The surface this binder covers is a patch of exposed aromatic side chains, with charged residues along its rim and the end of the protein chain beside it. It belongs to a Lar family restriction alleviation protein from Enterobacterales, and the binder is a 116-residue nanobody.

Target sequence: MNSLTYLEWMKHLPKDDGSYSSCECPACGKKGLSYQYFGFDNGDIGWKVIWCETCKSGVKISRTKILEGASRLIDFQEQERFFETKPELKLIV

Starting nanobody: QVQLVESGGGLVRTGGSLRLSCAASGSGSDIFWAKWYRQAPGLQREWIATIEPSGKTTYASSVEGRFTGSRENEETVYLYLNNLEPEDTAVYYCEVRSLILGRSYWGQGTQVTVSS

The predicted pose of the binder on its target:
């Protein structure tokens, strides 16, 4: 169970995405956070999720600039498939 | 802990309009996507609209041009029913997907009755 608040997640996250893989999970302390960007359309504003591969705790950031060159899911069916393949994620928003 | 409440149904004359609401509350009140369905007595539940995370909405051909779905925010969506006909009489249901819960769930439905 993800018992952290959104603000507690934000305090622990590094500022740049390149540091997530070396970041300790604020819920379990294990190193290694993953992330995925999602688009609303073809614009550069979207949303993302960040989660721990060990304990599956994570957070959704509802509005963020998508970094140039970053992989993103825009297609609704691909977005749905992403979450269907990860039923163990325990996200807060 | 989670609640999904459809509301806004009622009795209306042919040609009338209604606005249905689907509001989520509790732990799981985030609406990733929402789908509207309806079910007349003795018939199978019929999909009528999908509201995507972006707010983009798609419709079944039986209601396209008459019904409009919209997203108010991450906890509430609407379905506007215009130019209603007696064959639109049904219980209308909302199904939502929650990323917090990691699943979809349904409300109890709201009755729409269209009289001649």
């Amino acid at each position: 169970m993800n018992s952290l608040t959104y603000l507690e997640w934000m305090k622990h996250l590094p500022k740049d995405d390149g540091s997530y893989s070396s970041c300790e999970c604020p819920a379990c302390g294990k190193k290694g956070l993953s992330y995925q960007y999602f688009g609303f359309d073809n614009g550069d504003i979207g949303w993302k999720v960040i989660w721990c591969e060990t304990c599956k705790s994570g957070v959704k950031i509802s509005r963020t600039k998508i970094l140039e060159g970053a992989s993103r899911l825009i297609d609704f069916q691909e977005q749905e498939r992403f979450f269907e393949t990860k039923p163990e994620l325990k996200l807060i928003v | 802990q989670v609640q999904l409440v459809e509301s806004g149904g009622g009795l209306v004359r042919t040609g009338g309009s209604l606005r249905l609401s689907c509001a989520a509350s509790g732990s799981g009140s985030d609406i990733f996507w929402a789908k509207w369905y309806r079910q007349a007595p003795g018939l199978q539940r019929e999909w009528i609209a999908t509201i995507e995370p972006s707010g983009k909405t798609t419709y079944a051909s039986s209601v396209e041009g008459r019904f409009t779905g919209s997203r108010e925010n991450e906890e509430t969506v609407y379905l506007y029913l215009n130019n209603l006909e007696p064959e639109d009489t049904a219980v209308y249901y909302c199904e939502v997907r929650s990323l917090i819960l990691g699943r979809s769930y349904w409300g109890q439905g709201t009755q729409v009755t269209v009289s001649s």

All structures and binding outcomes here are computed predictions, with no laboratory measurement behind them. Residues are numbered sequentially along each chain, not by an antibody scheme.

At the start, the nanobody's three binding loops, CDR1 to CDR3, cover the target's strand residue Trp47 and a helix bearing Phe76, Gln79, Glu80 and Phe83. The nanobody's framework Glu74 forms a salt bridge with target Lys60. Each mutant is compared with the parent sequence, the best design up to that point.

## Position 99

Q: What happens when the binder's CDR3 carries the substitution leucine 99 to glycine?

A: Predicted binding is far weaker. Leu99 packs against the target's Trp47 and Phe83, and with glycine the model cannot place the binder reliably. Losing the side chain probably leaves a gap between those rings.

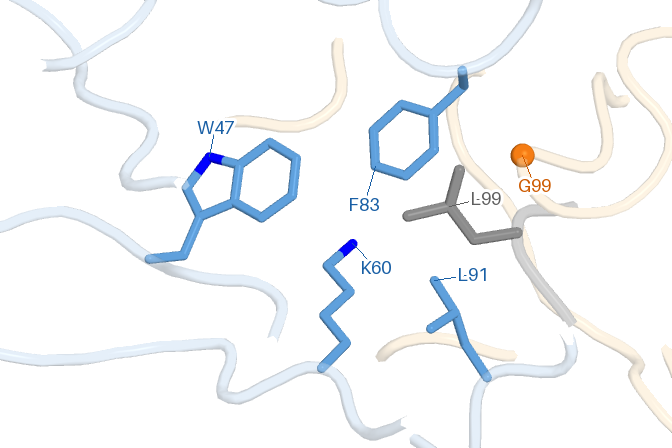
Leucine 99 to glycine near target Trp47 and Phe83, with the old side chain gray, the new one orange and target residues blue. Here and below, any dashes link polar atoms that lie close in one sampled model; some don't hold up in repeat predictions, and the text doesn't count them.

## Positions 54 and 99

Q: How does serine 54 to threonine in CDR2 fare together with leucine 99 to tyrosine?

A: The mutant underperforms badly in silico, and its placement is uncertain. Ser54 only grazes target Phe40, whereas Leu99 rests on Trp47 and Phe83. A long, rigid tyrosine may not fit there, though either substitution could contribute.

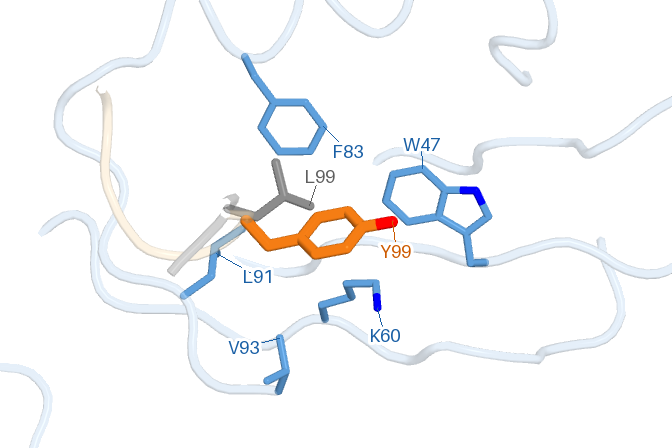
Leucine 99 to tyrosine beside target Trp47, Phe83 and Leu91.

## Positions 30 and 54

Q: What about aspartate 30 to asparagine in CDR1, with serine 54 to threonine?

A: This pair is inferior by the score, with no dependable binding mode. Asp30 brushes target Val93 and Ser54 brushes Phe40. One substitution removes a charge and the other adds a methyl branch, but such light contacts do not explain the loss.

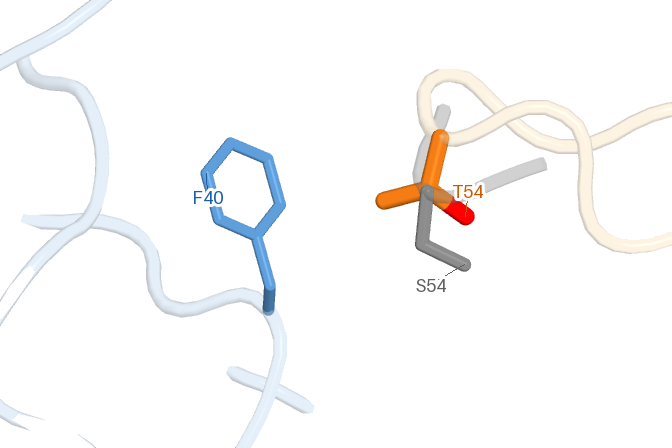
Serine 54 to threonine next to target Phe40.

## Positions 52 and 97

Q: What follows from glutamate 52 to aspartate in CDR2 and arginine 97 to tryptophan in CDR3?

A: Predicted binding is much weaker, and the model settles on no clear arrangement. Glu52 lies against target Phe76, which the shorter aspartate may not reach. Arg97 forms a salt bridge with target Glu80, which tryptophan cannot do. The two effects are not separated.

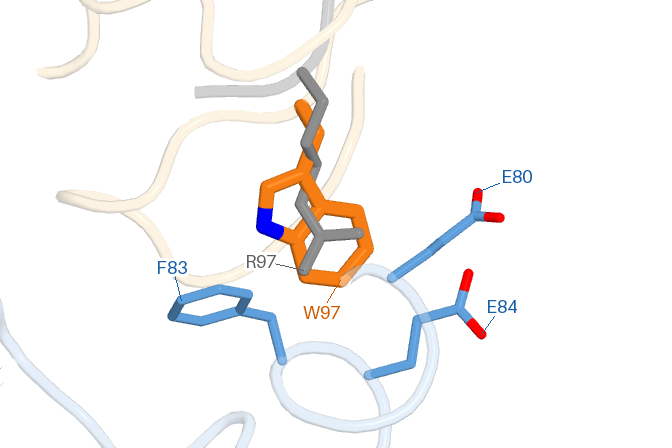
Arginine 97 to tryptophan near target Glu80, Phe83 and Glu84.

## Positions 53 and 54

Q: How does CDR2 respond to proline 53 to valine with serine 54 to arginine?

A: The mutant is about level by the score. Pro53 packs on target Phe76, while Val53 only skims Trp47 and Gln79, and the long Arg54 lies against Phe40. The binder shifts: its Phe32 reaches target Lys60, its Trp33 reaches Phe83 and its Lys35 pairs with Glu80, but its Glu74 loses a hydrogen bond to Ser62. Gains and losses seem to cancel, and the parent sequence stays.

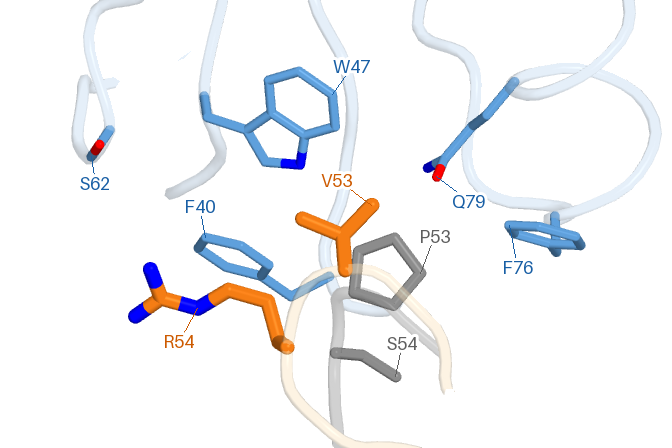
Proline 53 to valine and serine 54 to arginine among target Phe40, Trp47, Phe76 and Gln79.

## Position 52

Q: What does glutamate 52 to tyrosine do alone?

A: It underperforms in silico. A ring might be expected to suit the target's Phe76, which Glu52 touches, yet the complex becomes uncertain. The space may favor a slimmer, flexible side chain.

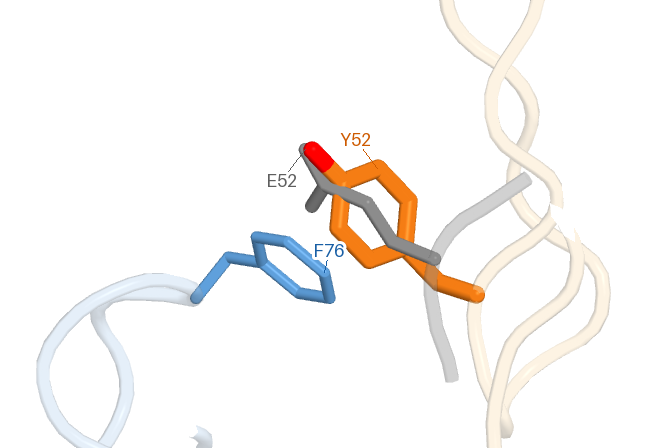
Glutamate 52 to tyrosine beside target Phe76.

## Position 53

Q: And proline 53 to glutamate?

A: Predicted binding is essentially unchanged, so the substitution is not kept. Position 53 trades packing on target Phe76 for a salt bridge with Lys60. As the binder shifts, its Lys35 meets target Phe76 and Glu80, its Arg97 leans on Phe83, and its Glu74 loses the hydrogen bond to Ser62. A new salt bridge need not bring a net gain.

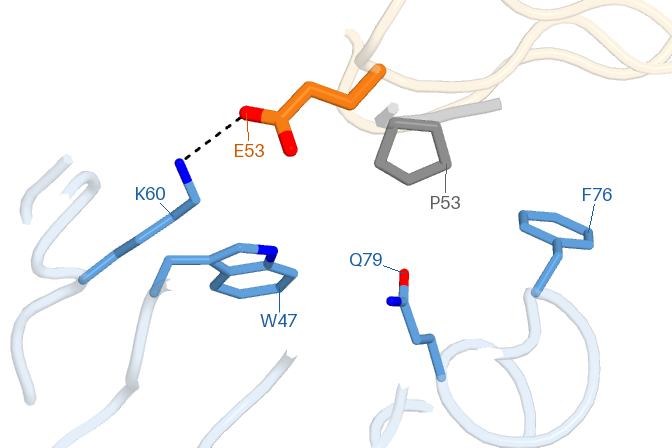
Proline 53 to glutamate near target Trp47, Lys60 and Phe76.

## Positions 32 and 33

Q: What comes of phenylalanine 32 to lysine and tryptophan 33 to tyrosine in CDR1?

A: The mutant is far inferior by the score and cannot be positioned with confidence. Phe32 packs on target Trp47, Gln79 and Phe83, while Trp33 covers Phe76 and hydrogen bonds to Glu80. Lysine brings charge to a largely hydrophobic site, and tyrosine shrinks the ring and moves the hydrogen bond donor. Either could be costly.

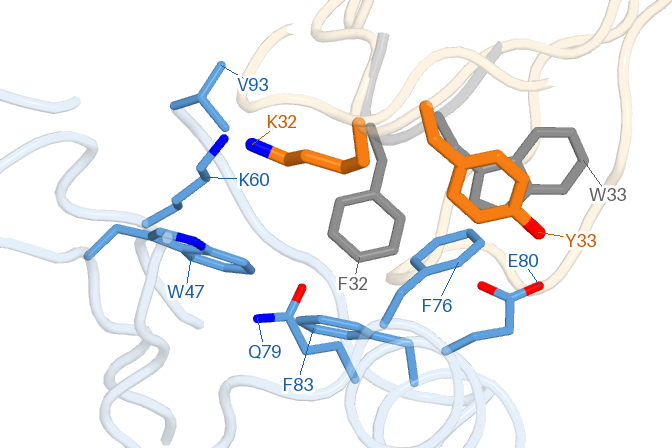
Phenylalanine 32 to lysine and tryptophan 33 to tyrosine, laid onto the parent's pose near target Trp47, Phe76, Glu80 and Phe83.

## Positions 52 and 100

Q: How does glutamate 52 to glutamine fare with isoleucine 100 to phenylalanine in CDR3?

A: The mutant outperforms the parent sequence in silico and replaces it. Gln52 keeps glutamate's length and its packing on target Phe76, without the charge. Ile100 touches target Val93, and the broader Phe100 covers Ile92 too. Both changes plausibly suit nonpolar neighbors, so neither takes sole credit.

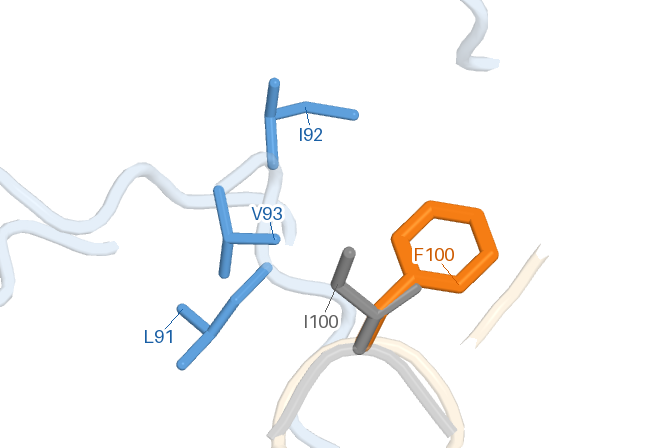
Isoleucine 100 to phenylalanine beside target Leu91, Ile92 and Val93.

## Positions 29 and 102

Q: What is the effect of serine 29 to alanine in CDR1 with glycine 102 to tyrosine in CDR3?

A: Predicted binding is stronger, and both are carried forward. Position 29 has no lasting target contact before or after. Gly102 has none either, but Tyr102 packs against Phe83 and Glu84 on the target helix, making it the likelier contributor. The binder's Asp30 also gains a salt bridge with target Lys60, its Leu99 reaches Leu91, and its Glu74 now packs on Ser62 instead of hydrogen bonding.

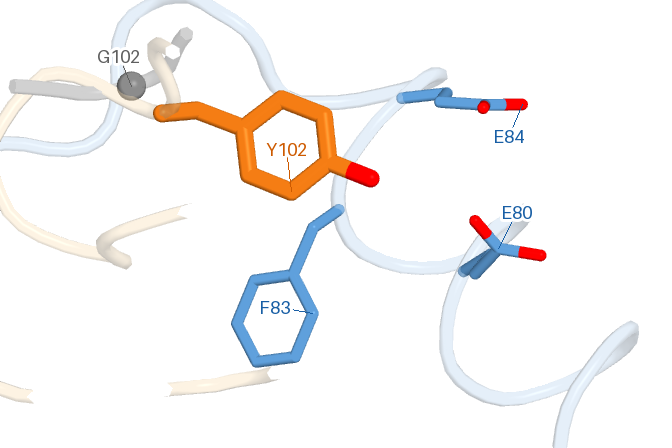
Glycine 102 to tyrosine near target Glu80, Phe83 and Glu84.

## Position 102

Q: What happens with tyrosine 102 to valine?

A: The mutant is greatly inferior by the score, with no trustworthy placement. Valine is hydrophobic but short, and probably cannot span target Phe83 and Glu84 as the ring does. This single change supports a real role for Tyr102 in the modelled interface.

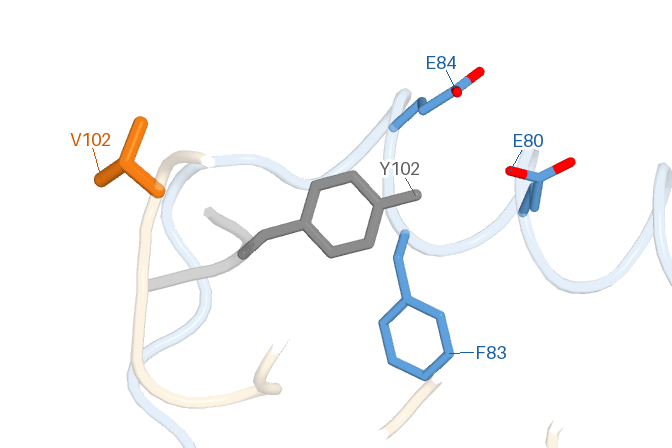
Tyrosine 102 to valine, laid onto the parent's pose by target Phe83 and Glu84.

## Positions 54 and 99

Q: What if both loops receive proline, as serine 54 to proline and leucine 99 to proline?

A: Predicted binding is far weaker, and the arrangement is unresolved. In the parent sequence, Ser54 now rests on target Phe40, and Leu99 on Trp47, Phe83 and Leu91. Proline lacks leucine's reach and restricts the backbone, so either loop may be distorted.

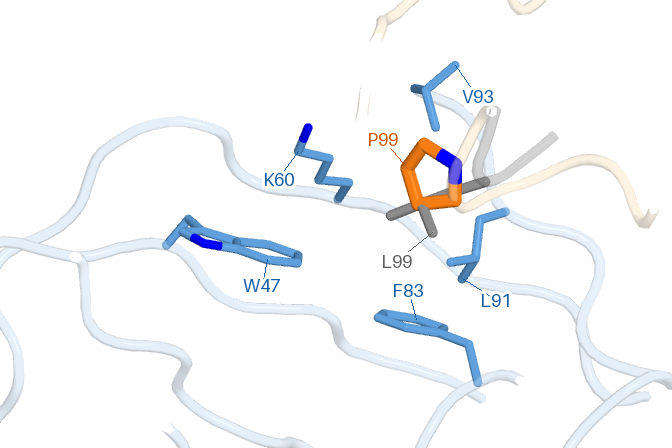
Leucine 99 to proline, laid onto the parent's pose near target Trp47, Phe83 and Leu91.

## Positions 28 and 99

Q: How does glycine 28 to glutamate in CDR1 combine with leucine 99 to phenylalanine?

A: The pair underperforms by a wide margin in silico, leaving no convincing complex. Gly28 just brushes target Val93, the last residue of the chain, where added bulk and charge may be unwelcome. A flat phenylalanine may also fit poorly in leucine's place among target Trp47, Phe83 and Leu91.

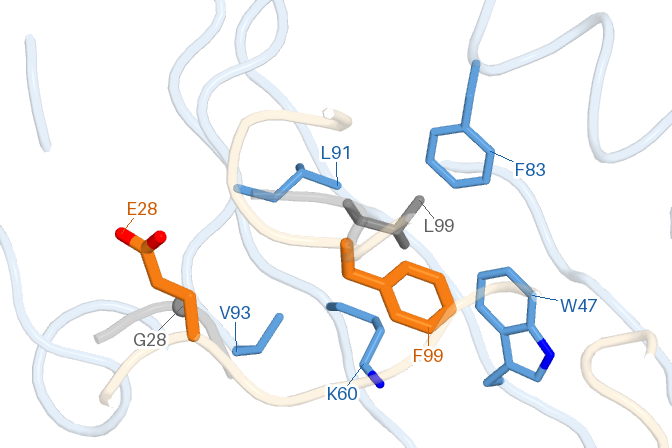
Leucine 99 to phenylalanine and glycine 28 to glutamate near target Trp47, Phe83, Leu91 and Val93.

## Position 54

Q: What does serine 54 to glycine do?

A: It is superior by the score and joins the parent sequence. Contact with target Phe40 actually fades, but the binder's Leu99 gains a backbone hydrogen bond with target Leu91, and its Tyr102 reaches Pro87. This comes despite binder Asp30 losing its salt bridge to target Lys60 and binder Arg71 approaching that like charge. Glycine's flexibility may let the binder seat better, though the local contact does not explain the gain.

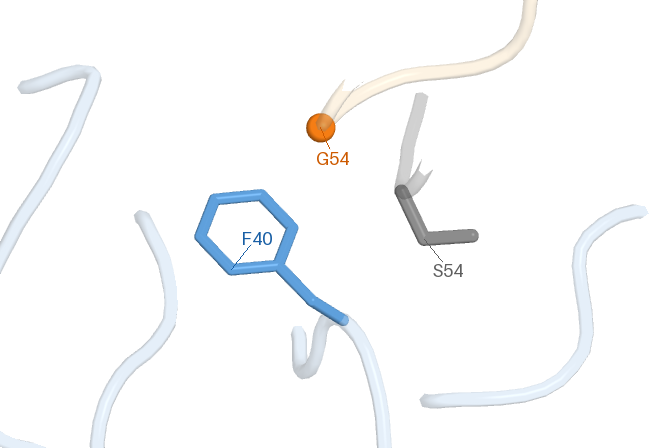
Serine 54 to glycine next to target Phe40.

## Position 30

Q: What is the result of aspartate 30 to methionine?

A: Predicted binding is much weaker, with no reliable docking position. Asp30 packs on target Val93, so a hydrophobic replacement looks reasonable, and the contacts leave the loss unexplained. Aspartate may help shape CDR1 or complement the nearby target Lys60.

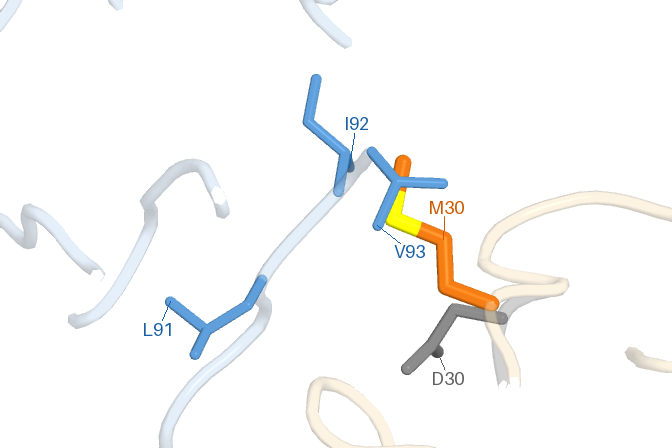
Aspartate 30 to methionine, laid onto the parent's pose near target Leu91, Ile92 and Val93.

## Positions 30 and 99

Q: How about aspartate 30 to isoleucine with leucine 99 to tyrosine?

A: The mutant falls far below the parent sequence by the score, and its binding mode is unclear. It removes the charge beside target Val93 and puts a large ring where Leu99 fits among Trp47, Phe83 and Leu91. Both positions have been sensitive before, so both are suspects.

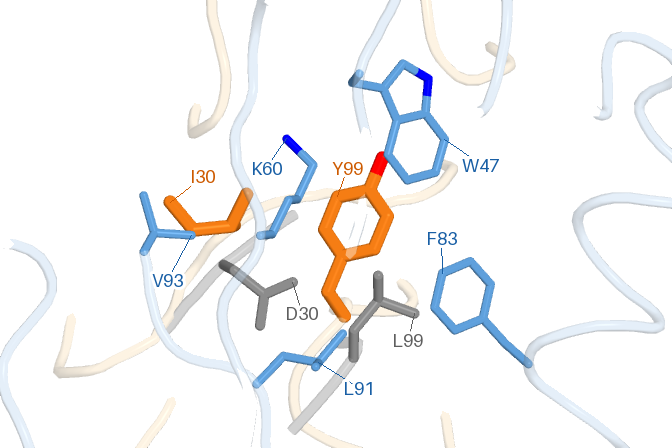
Leucine 99 to tyrosine and aspartate 30 to isoleucine near target Trp47, Phe83, Leu91 and Val93.

## Positions 101 and 102

Q: What follows from leucine 101 to methionine and tyrosine 102 to glutamine in CDR3?

A: The mutant underperforms heavily in silico. Leu101 packs on target Glu88 and Lys90 and forms a backbone hydrogen bond with Leu89, whereas Met101 holds no steady contact. Tyr102 covers target Phe83, Glu84 and Pro87 and hydrogen bonds to the Glu80 backbone, while Gln102 bonds only to the Leu89 backbone. The binder's Phe100 slides from target Lys90 to Leu91 and Val93, and its Leu99 loses the backbone bond to Leu91. CDR3 appears to slip out of register.

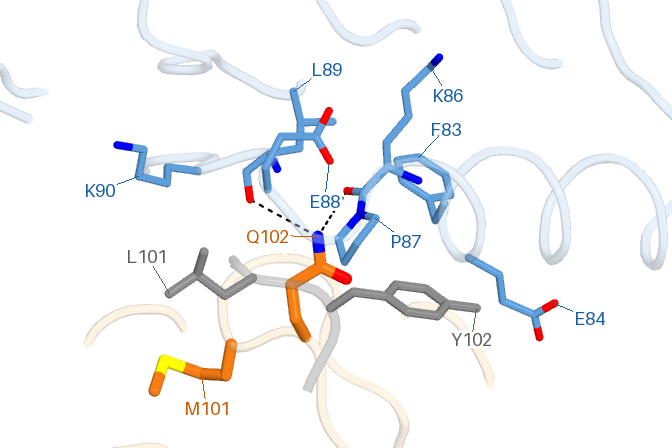
Tyrosine 102 to glutamine and leucine 101 to methionine along target Phe83, Glu84 and Pro87 to Lys90.

## Positions 53 and 99

Q: What happens with proline 53 to isoleucine and leucine 99 to isoleucine?

A: Predicted binding is far weaker. Pro53 touches target Trp47 and Phe76, and Ile53 keeps only Trp47. Ile99 retains Trp47 and Phe83 and reaches Lys60, but loses both packing and backbone bonding with Leu91. The binder's Asp30 regains its salt bridge and its Tyr102 bonds to the target's Lys86 backbone, while its Trp33 and Phe100 lose packing on Glu80 and Lys90 respectively. Since position 53 has tolerated other changes, isoleucine's branching near the backbone at 99 is the likelier cause, though it is not isolated.

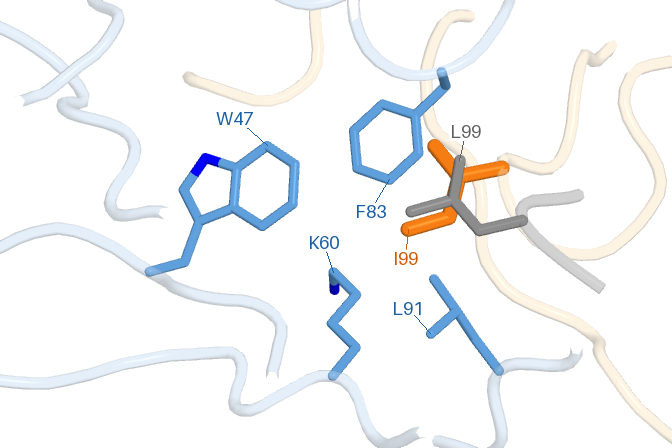
Leucine 99 to isoleucine among target Trp47, Lys60, Phe83 and Leu91.

## What the target wants

The best design carries serine 29 to alanine, glutamate 52 to glutamine, serine 54 to glycine, isoleucine 100 to phenylalanine and glycine 102 to tyrosine. It far outperforms the starting nanobody in silico, and its interface is predicted with confidence.

Final nanobody: QVQLVESGGGLVRTGGSLRLSCAASGSGADIFWAKWYRQAPGLQREWIATIQPGGKTTYASSVEGRFTGSRENEETVYLYLNNLEPEDTAVYYCEVRSLFLYRSYWGQGTQVTVSS

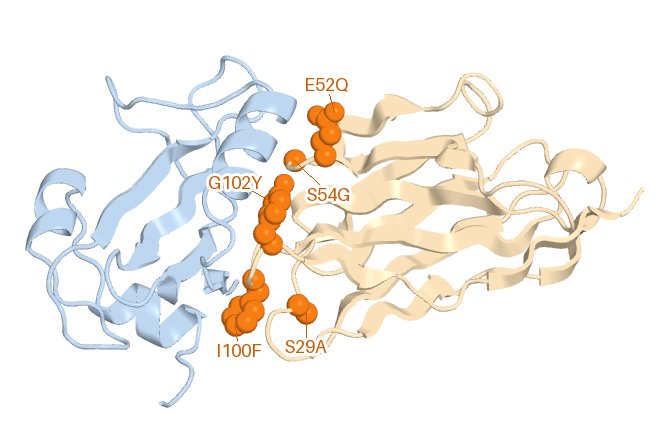
The whole final complex, with the target pale blue, the binder pale orange and side chains that differ from the start as orange spheres.

The predictions favor covering the target's Trp47, Phe76 and Phe83 with well-fitted hydrophobic side chains: binder Phe32, Trp33 and Leu99, with Trp33 also hydrogen bonding to target Glu80. They favor a CDR3 that follows the target's final loop and strand, with backbone bonds from Leu99 and Leu101, phenylalanine at 100 against target Lys90 and Ile92, and tyrosine at 102 over Phe83, Glu84 and Pro87. In CDR2, the best design has slim, neutral glutamine at 52 and flexible glycine at 54, while position 53 is more forgiving. At the rim, binder Glu74 keeps its salt bridge with target Lys60.

The predictions disfavor a ring at 52, a short or non-aromatic replacement for Tyr102, and changing Phe32 and Trp33 together. Every mutant that replaces Asp30 or Leu99 underperforms, although most carry a second substitution, so the safest choice is to keep both.